# Editing a Minibinder Against MutT

The target was the DNA mismatch repair protein MutT from Gemmatimonadota: MANRSLREVARLVLLDANGSILLVRYRDERPGRPSSYWAPPGGALEQSETHRAAAARELREETGLNADIGAELWQRSFDVDLGQGPVHQVERYFLVRLDVVTPRVANSSPEAICEHRWWSLAELETTPDVVFPDGLAASLASIPTMVNGDAA

The starting binder was a 65-residue minibinder: SLEEAGERIIAILRRNHKDPEMELLSIEEEPDPYSPEGEMIYVVDVRNSKGETIWMPLPLSFANQ

Predicted complex (target, then binder):
């Protein structure tokens, strides 16, 4: 633990009015990894950034939306080796609820990911595609229906 | 008791995540920072079968499912 780099990531559990989640498709060319996978939008913290500030920034950059960042739903931590030694990665997940169904989203950055998709819970449960984090469907099913995302 | 709540919670999580090896690492009862009335919640840490540690807040009612 003390001998590992820390990588901090903020991610958005962005839900439309029906409870579908926005996922983005990432590609990975490294051997032994899936060539593509879906995950919630997000990214690493910038210098001196809080996780909540990073979540707000990533929301704008990856979807073009400005919305209040809501409750923190989960934290996940794991060790990975990115080829330069072990990294301890912590990902913190923030709820954002929208009041429209499957709204159009658009990247605001030229480095933006090419593909977004809204996924229903049923689709997540049956998809052959690789989706991270593990157990996302079960985690989503446990979110209370009326949890509003006001920040403390 | 908090220990009984923990036993119920990990059983539910194992079932819901289809992960019978999931282990409860810790459980605490804390005020919910997102509740205007400061309602109490459980805060748990678990380890899944892939070795990830997962922190999650859960309503007290979760233990009764």
């Amino acid at each position: 633990m003390a001998n590992r780099s820390l990588r901090e990531v903020a991610r958005l559990v962005l839900l439309d009015a029906n409870g579908s989640i926005l996922l983005v498709r990432y590609r990975d060319e490294r051997p032994g990894r899936p060539s593509s996978y879906w995950a919630p939008p997000g990214g690493a913290l910038e210098q001196s950034e809080t996780h909540r500030a990073a979540a707000a920034r990533e929301l704008r950059e990856e979807t073009g939306l400005n919305a209040d960042i809501g409750a923190e739903l989960w934290q996940r931590s794991f060790d990975v080796d990115l080829g330069q030694g072990p990294v301890h990665q912590v990902e913190r997940y923030f709820l954002v609820r929208l009041d429209v169904v499957t709204p159009r989203v658009a990247n605001s950055s030229p480095e933006a990911i090419c593909e977004h998709r809204w996924w229903s819970l049923a689709e997540l449960e049956t998809t052959p595609d690789v989706v991270f984090p593990d157990g996302l469907a079960a985690s989503l099913a446990s979110i209370p229906t009326m949890v509003n995302g006001d920040a403390a | 008791s908090l220990e009984e709540a923990g036993e119920r919670i990990i059983a539910i999580l194992r079932r819901n995540h289809k992960d019978p090896e999931m282990e409860l690492l810790s459980i605490e009862e804390e005020p919910d920072p997102y509740s205007p009335e400061g309602e109490m919640i459980y805060v748990v840490d678990v380890r899944n079968s892939k070795g990830e540690t997962i922190w999650m807040p859960l309503p007290l009612s979760f233990a009764n499912q």

The site centred on a target strand, L73 to F78, flanked by R52, the A71–E72 loop and a loop and helix around D134 and A138. The binder's third strand paired with this strand through backbone hydrogen bonds, from T53 to target S77 and from W55 to target Q75. Binder E52 and K50 formed salt bridges with target R76 and D134, respectively. Binder Y34 hydrogen-bonded to target R52, and binder H17 rested against target A138.

All structures here were computer models, and every effect on binding was predicted from them rather than measured.

## Design 1: P33A + E52Q + M56F

After P33A + E52Q + M56F, the interface was predicted to be far less stable. The variant could not be placed reliably on the target. Binder P33, in a loop, had made no lasting contact, and M56, in the third strand, had only grazed target L73 and W74. Removing the charge that paired binder E52 with target R76 was therefore a plausible cause, although the other edits could have disturbed the fold. The starting binder remained the current lead.

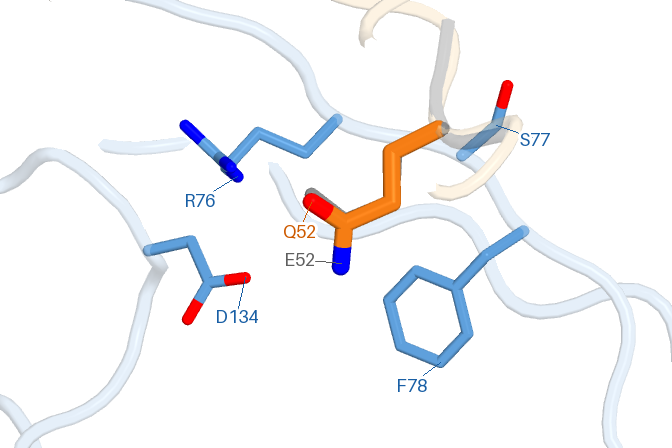
E52Q laid onto the earlier pose, with the old side chain gray, the new one orange, and target R76, S77, F78 and D134 blue. The close-ups each come from a single predicted structure, whose polar contacts are dashed; the discussion ignores those that don't recur across predictions.

## Design 2: Y34D + K50I + I54W

For Y34D + K50I + I54W, the call on predicted binding was better. In a binder loop, D34 replaced tyrosine's hydrogen bond to target R52 with a salt bridge. On the third strand, I54 had packed only against target R76, whereas the larger W54 also reached target W74 and P133. Binder loop residue I50 stayed against target D134 but gave up lysine's salt bridge. The new charge pair and broader aromatic packing may have outweighed that loss. All three edits were carried forward.

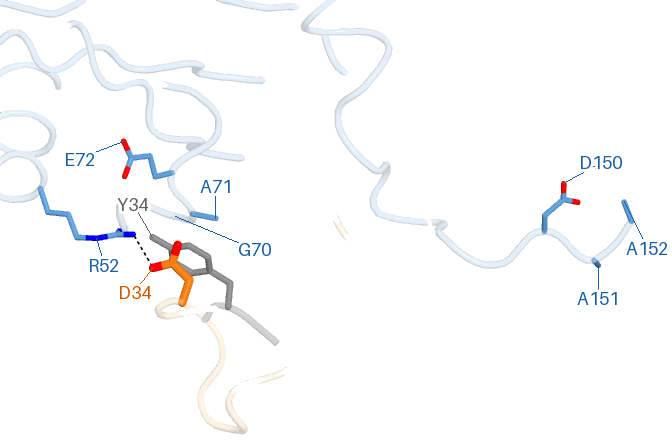
Y34D beside target R52, A71, E72 and A151.

## Design 3: N16R + P57K

N16R + P57K amounted to a predicted upgrade to binding. In the binder's first helix, N16 had scarcely reached the target, but the longer R16 hydrogen-bonded to target S142. Binder K57 turned proline's marginal contact into hydrogen bonds with the backbones of target E72 and L73. Proline has no backbone NH to donate, so replacing it plausibly extended the strand pairing. Binder D34 also gained a bond to the target E72 backbone. Both edits joined the current lead.

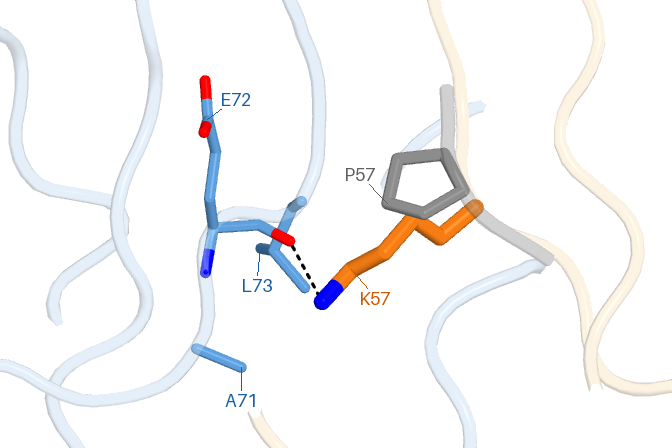
P57K beside target A71, E72 and L73.

## Design 4: R16Y + D34N + E52M

As modelled, R16Y + D34N + E52M was a large loss for binding. No dependable complex emerged. The edits removed the binder acids that had paired with target R52 and R76, along with the arginine that had reached target S142. Losing both salt bridges at once may have been too costly. The current lead was kept.

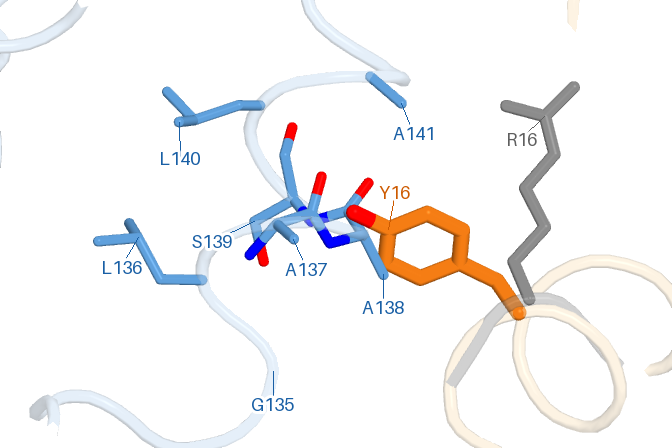
R16Y laid onto the earlier pose, near target G135, A138, S139 and A141.

## Design 5: D34G + W55F

D34G + W55F was computed to be strongly affinity-reducing, and was discarded. Without a trustworthy placement, only the old contacts offered clues. Glycine could not reproduce the salt bridge from binder D34 to target R52, and might have loosened the loop. Phenylalanine offered a smaller ring than binder W55, which had covered target E72 through Q75.

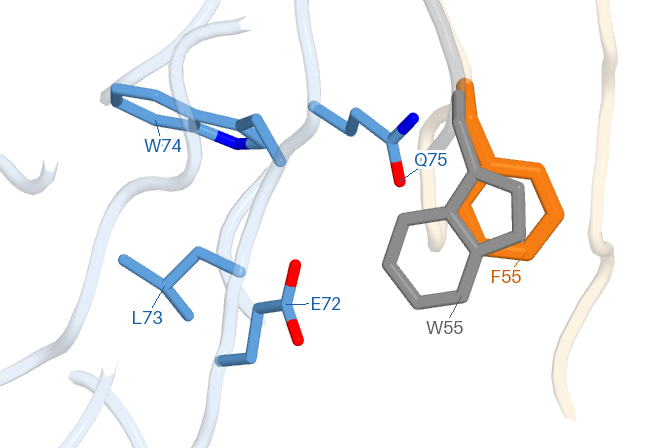
W55F beside target E72, L73, W74 and Q75.

## Design 6: R16K + E52D

The prediction was that R16K + E52D weakened binding. Both edits preserved charge, but binder K16 lost the hydrogen bond to target S142. The shorter binder D52 kept its salt bridge with target R76 and its contact with target F78, yet no longer packed against the arginine. Reach and shape therefore seemed to matter as well as charge. Despite a new contact between binder W54 and target Y93, the current lead stood.

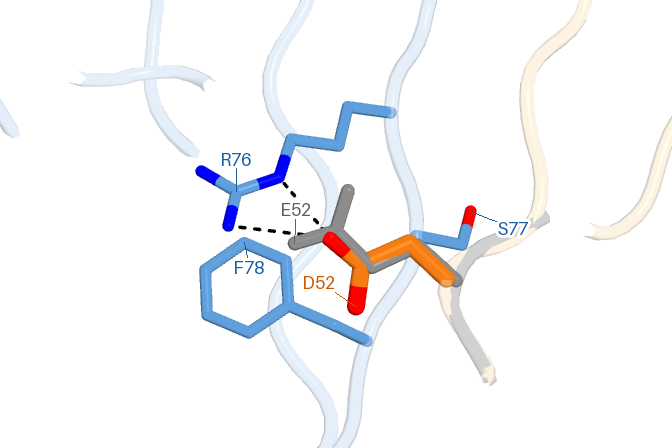
E52D beside target R76, S77 and F78.

## Design 7: H17A + D34E + I50L

With H17A + D34E + I50L, the modelled interface was plausibly less stable. Binder E34 and L50 retained their predecessors' contacts. In the first helix, however, H17 had packed against target A138 and S139, whereas alanine only brushed A138. That lost packing was the likeliest explanation, even though binder F62 gained contact with target S142. None of the edits was retained.

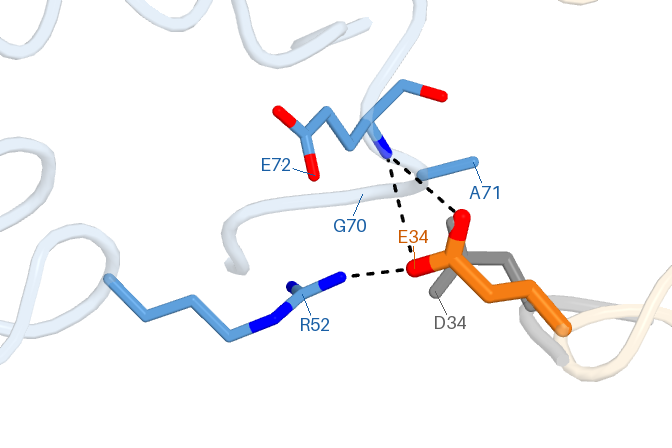
D34E beside target R52, G70, A71 and E72.

## Design 8: D34N + W55L

The computed call on D34N + W55L was far worse binding. Neutral binder N34 still touched target A71 but lost the salt bridge to target R52 and the bond to the target E72 backbone. Binder L55 preserved strand pairing, yet its packing shrank to target Q75 alone. Binder K57 also lost its bond to target E72. Backbone pairing apparently needed support from the side chains around it. The current lead was unchanged.

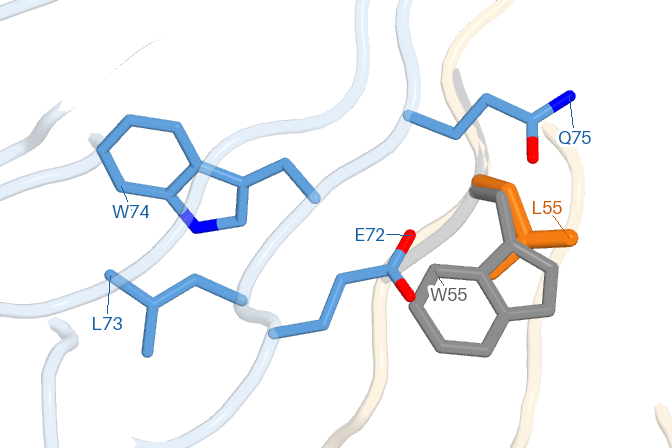
W55L beside target E72, L73, W74 and Q75.

## Design 9: E30A + M56I + S61Y

E30A + M56I + S61Y could be read as an upgrade to predicted binding. The contacts did little to explain why. Binder A30, in the first strand, made no lasting contact, and I56 grazed target L73 and W74 as methionine had. In the second helix, Y61 only just reached target P144, while elsewhere binder H17 added packing against target G135. A subtle change in the binder's fold or seating was possible. All three edits entered the current lead.

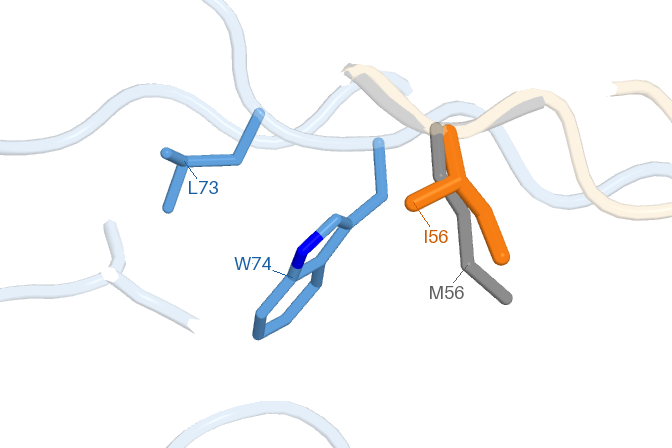
M56I beside target L73 and W74.

## Design 10: H17F + W55R + P59H

Judged by the prediction, H17F + W55R + P59H was a loss for binding. Binder F17 covered the same target residues as histidine, and loop residue H59 gained packing against target T145, M146 and V147. Binder R55, however, kept only its backbone bond to target Q75, losing tryptophan's packing on target E72, W74 and Q75. Binder K57 also stopped pairing with target L73. Damage along the central strand probably outweighed the peripheral gain, and the edits were dropped.

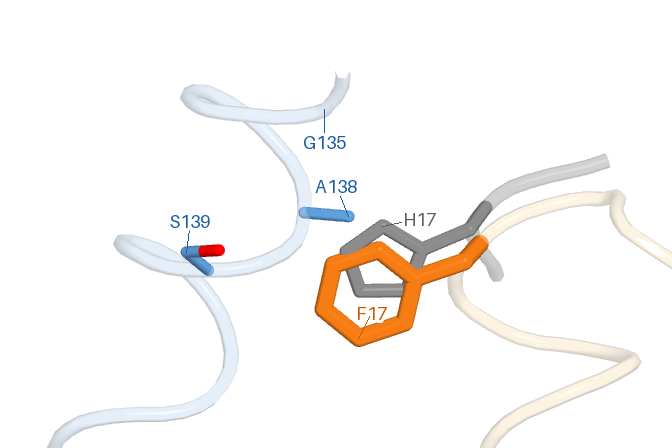
H17F beside target G135, A138 and S139.

## Design 11: R16N + D34Y

The predicted effect of R16N + D34Y was strongly affinity-reducing. Both edits restored starting residues. Binder N16 lost the hydrogen bond to target S142, while Y34 exchanged the salt bridge with target R52 for a hydrogen bond and released the target E72 backbone. This supported the value of binder R16 and D34 together, without separating their contributions. Both stayed in the current lead.

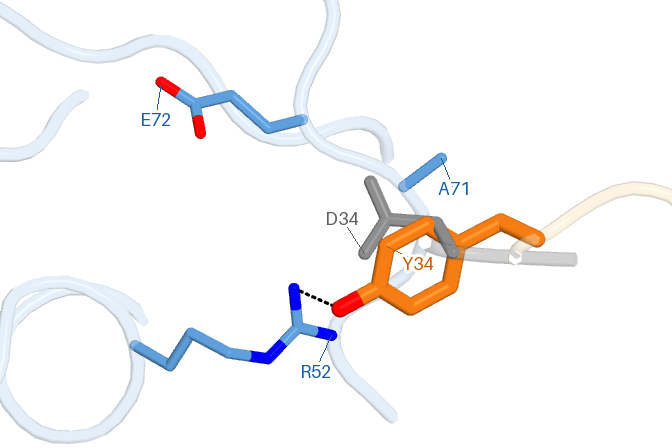
D34Y beside target R52, A71 and E72.

## Design 12: R16M + K57R

R16M + K57R was expected to weaken binding, and was not carried forward. Binder R57 kept lysine's bonds to the backbones of target E72 and L73. Binder M16 packed against target A141 and S142 but no longer hydrogen-bonded to the serine. This suggested that nonpolar contact was a poor substitute for that bond, although a cost from K57R could not be excluded.

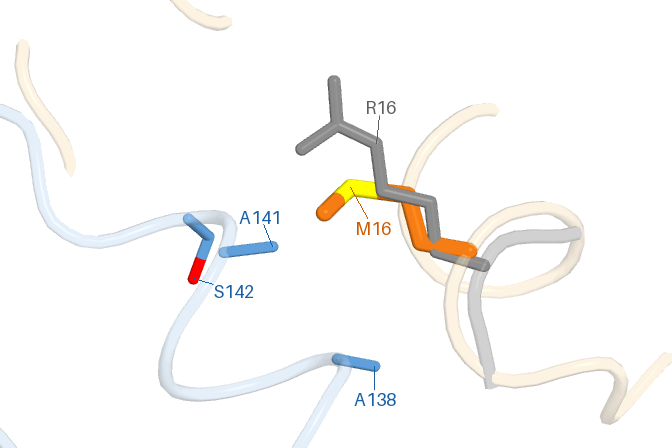
R16M beside target A138, A141 and S142.

## Design 13: H17T + Y61F

After H17T + Y61F, the computed interface appeared far less stable. Binder T17 made only glancing contact with target A138, where histidine had covered target G135, A138 and S139. Binder F61 lost tyrosine's faint contact with target P144. Threonine is short and β-branched, so it may have both left a gap and strained the first helix. The current lead was retained.

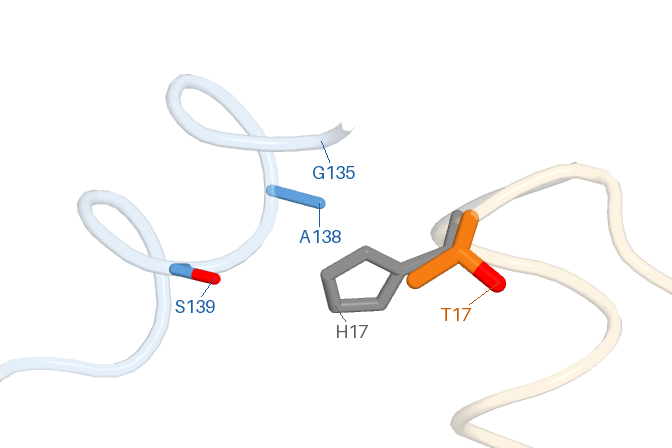
H17T beside target G135, A138 and S139.

## Design 14: R16V + H17E + D34S

For R16V + H17E + D34S, the call was far worse predicted binding. No credible bound arrangement was found. Valine could not replace the hydrogen bond from binder R16 to target S142, glutamate put a charge where a ring had packed, and serine could not form a salt bridge with target R52. Both flanks of the interface probably suffered. The edits were set aside.

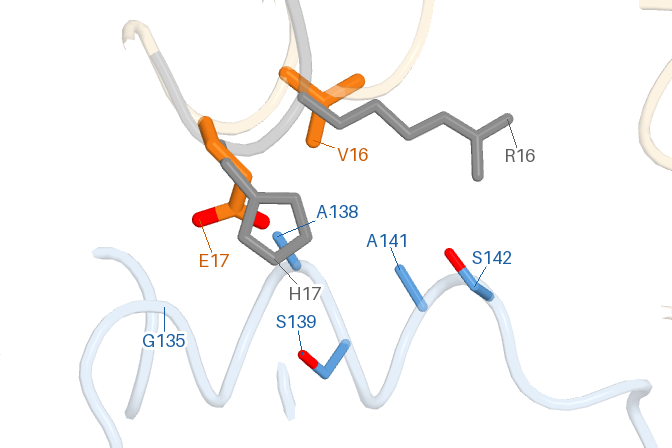
H17E and R16V laid onto the earlier pose, near target G135, A138, S139, A141 and S142.

## Design 15: R16N + K57Q + F62Q

R16N + K57Q + F62Q represented a large predicted downgrade to binding. The variant's position on the target was uncertain. In the current lead, binder R16 and second-helix residue F62 both contacted target S142, so replacing them may have released that patch. Glutamine could in principle have kept the backbone pairing of binder K57, leaving its role unclear. The current lead held.

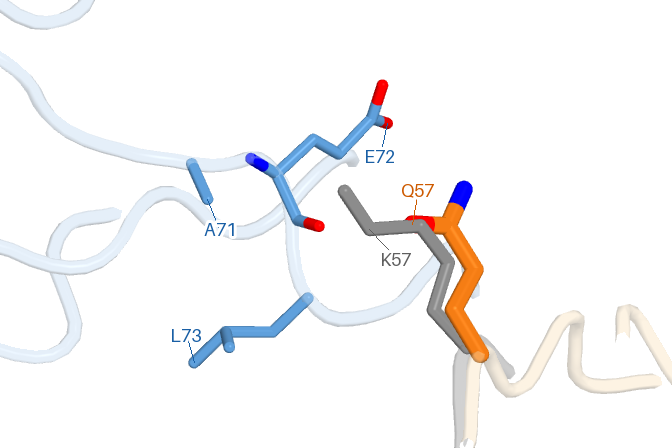
K57Q laid onto the earlier pose, near target A71, E72 and L73.

## Design 16: R16Q + W54Q + K57N

In the modelling, R16Q + W54Q + K57N was a heavy loss for binding, and it was not adopted. There was no reliable complex to inspect. Glutamine lacked the broad ring that binder W54 had laid against target W74, R76 and P133. Shortening binder R16 may also have broken its hydrogen bond, and asparagine, generally a poor strand former, may have unsettled binder position 57.

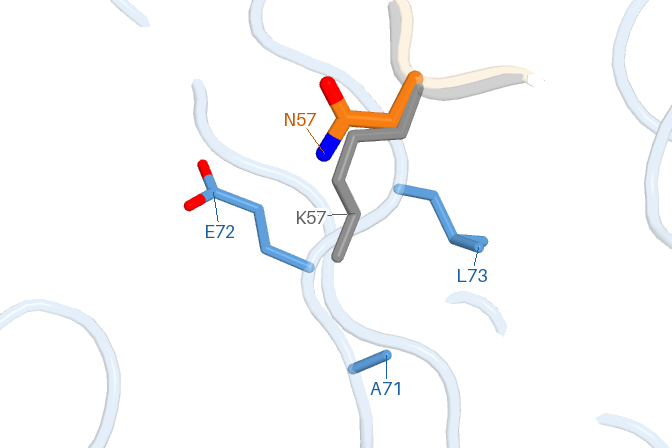
K57N laid onto the earlier pose, near target A71, E72 and L73.

## Design 17: E52F + W54M + I56V

E52F + W54M + I56V was predicted to be strongly affinity-reducing. The variant found no convincing seat on the target. Binder E52 and W54 had both engaged target R76, so these edits removed its charge partner and its aromatic neighbour together. That seemed a likelier cause than trimming binder I56, which had hardly met the target, but the effects were not separated. The current lead was kept.

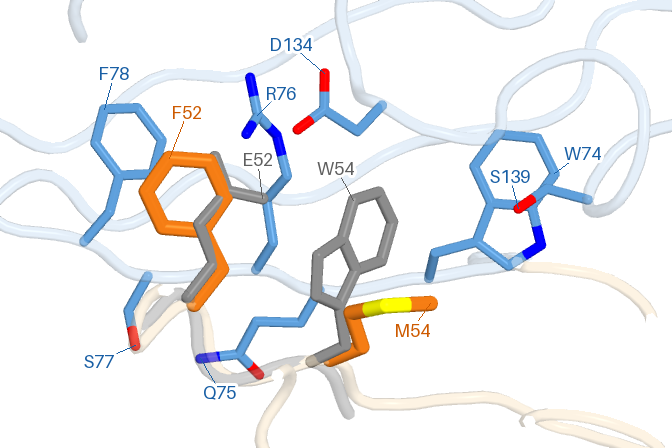
W54M and E52F near target W74, R76, F78 and D134.

## What the target wants from a binder

The best binder was design 9, which carried N16R + E30A + Y34D + K50I + I54W + M56I + P57K + S61Y and was predicted to bind far better than the start, with a confidently modelled interface.

Its sequence was: SLEEAGERIIAILRRRHKDPEMELLSIEEAPDPDSPEGEMIYVVDVRNSIGETWWIKLPLYFANQ

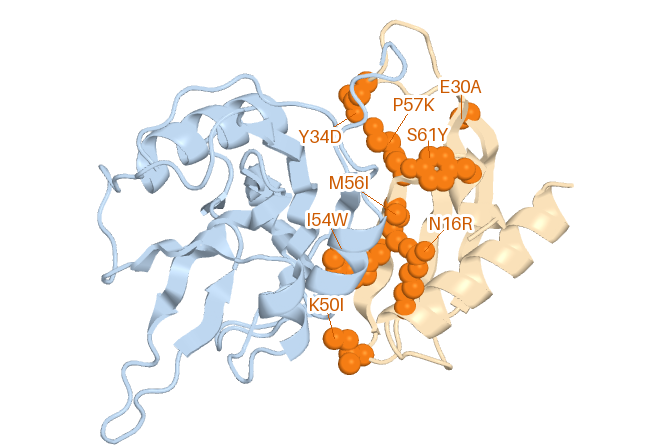
The whole final complex, with the target pale blue, the binder pale orange and the side chains that differ from the start as orange spheres.

The predictions favored a binder strand whose positions 53, 55 and 57 paired with the backbones of target S77, Q75 and L73, with lysine rather than proline at 57. Tryptophans at binder positions 54 and 55 supplied broad packing over that strand. Two binder acids answered the target's arginines: D34 for target R52, and E52 for target R76.

Against the target helix, the predictions favored arginine at binder position 16 to hydrogen-bond with target S142, and a ring such as histidine at 17 to cover target G135, A138 and S139. Binder I50 and F62 added packing on target D134 and S142, respectively.

The changes to avoid were neutralizing either acid, replacing either tryptophan, shrinking binder H17 or exchanging binder R16, even for lysine. Because every design combined edits, these preferences remained inferences from recurring patterns in the predictions.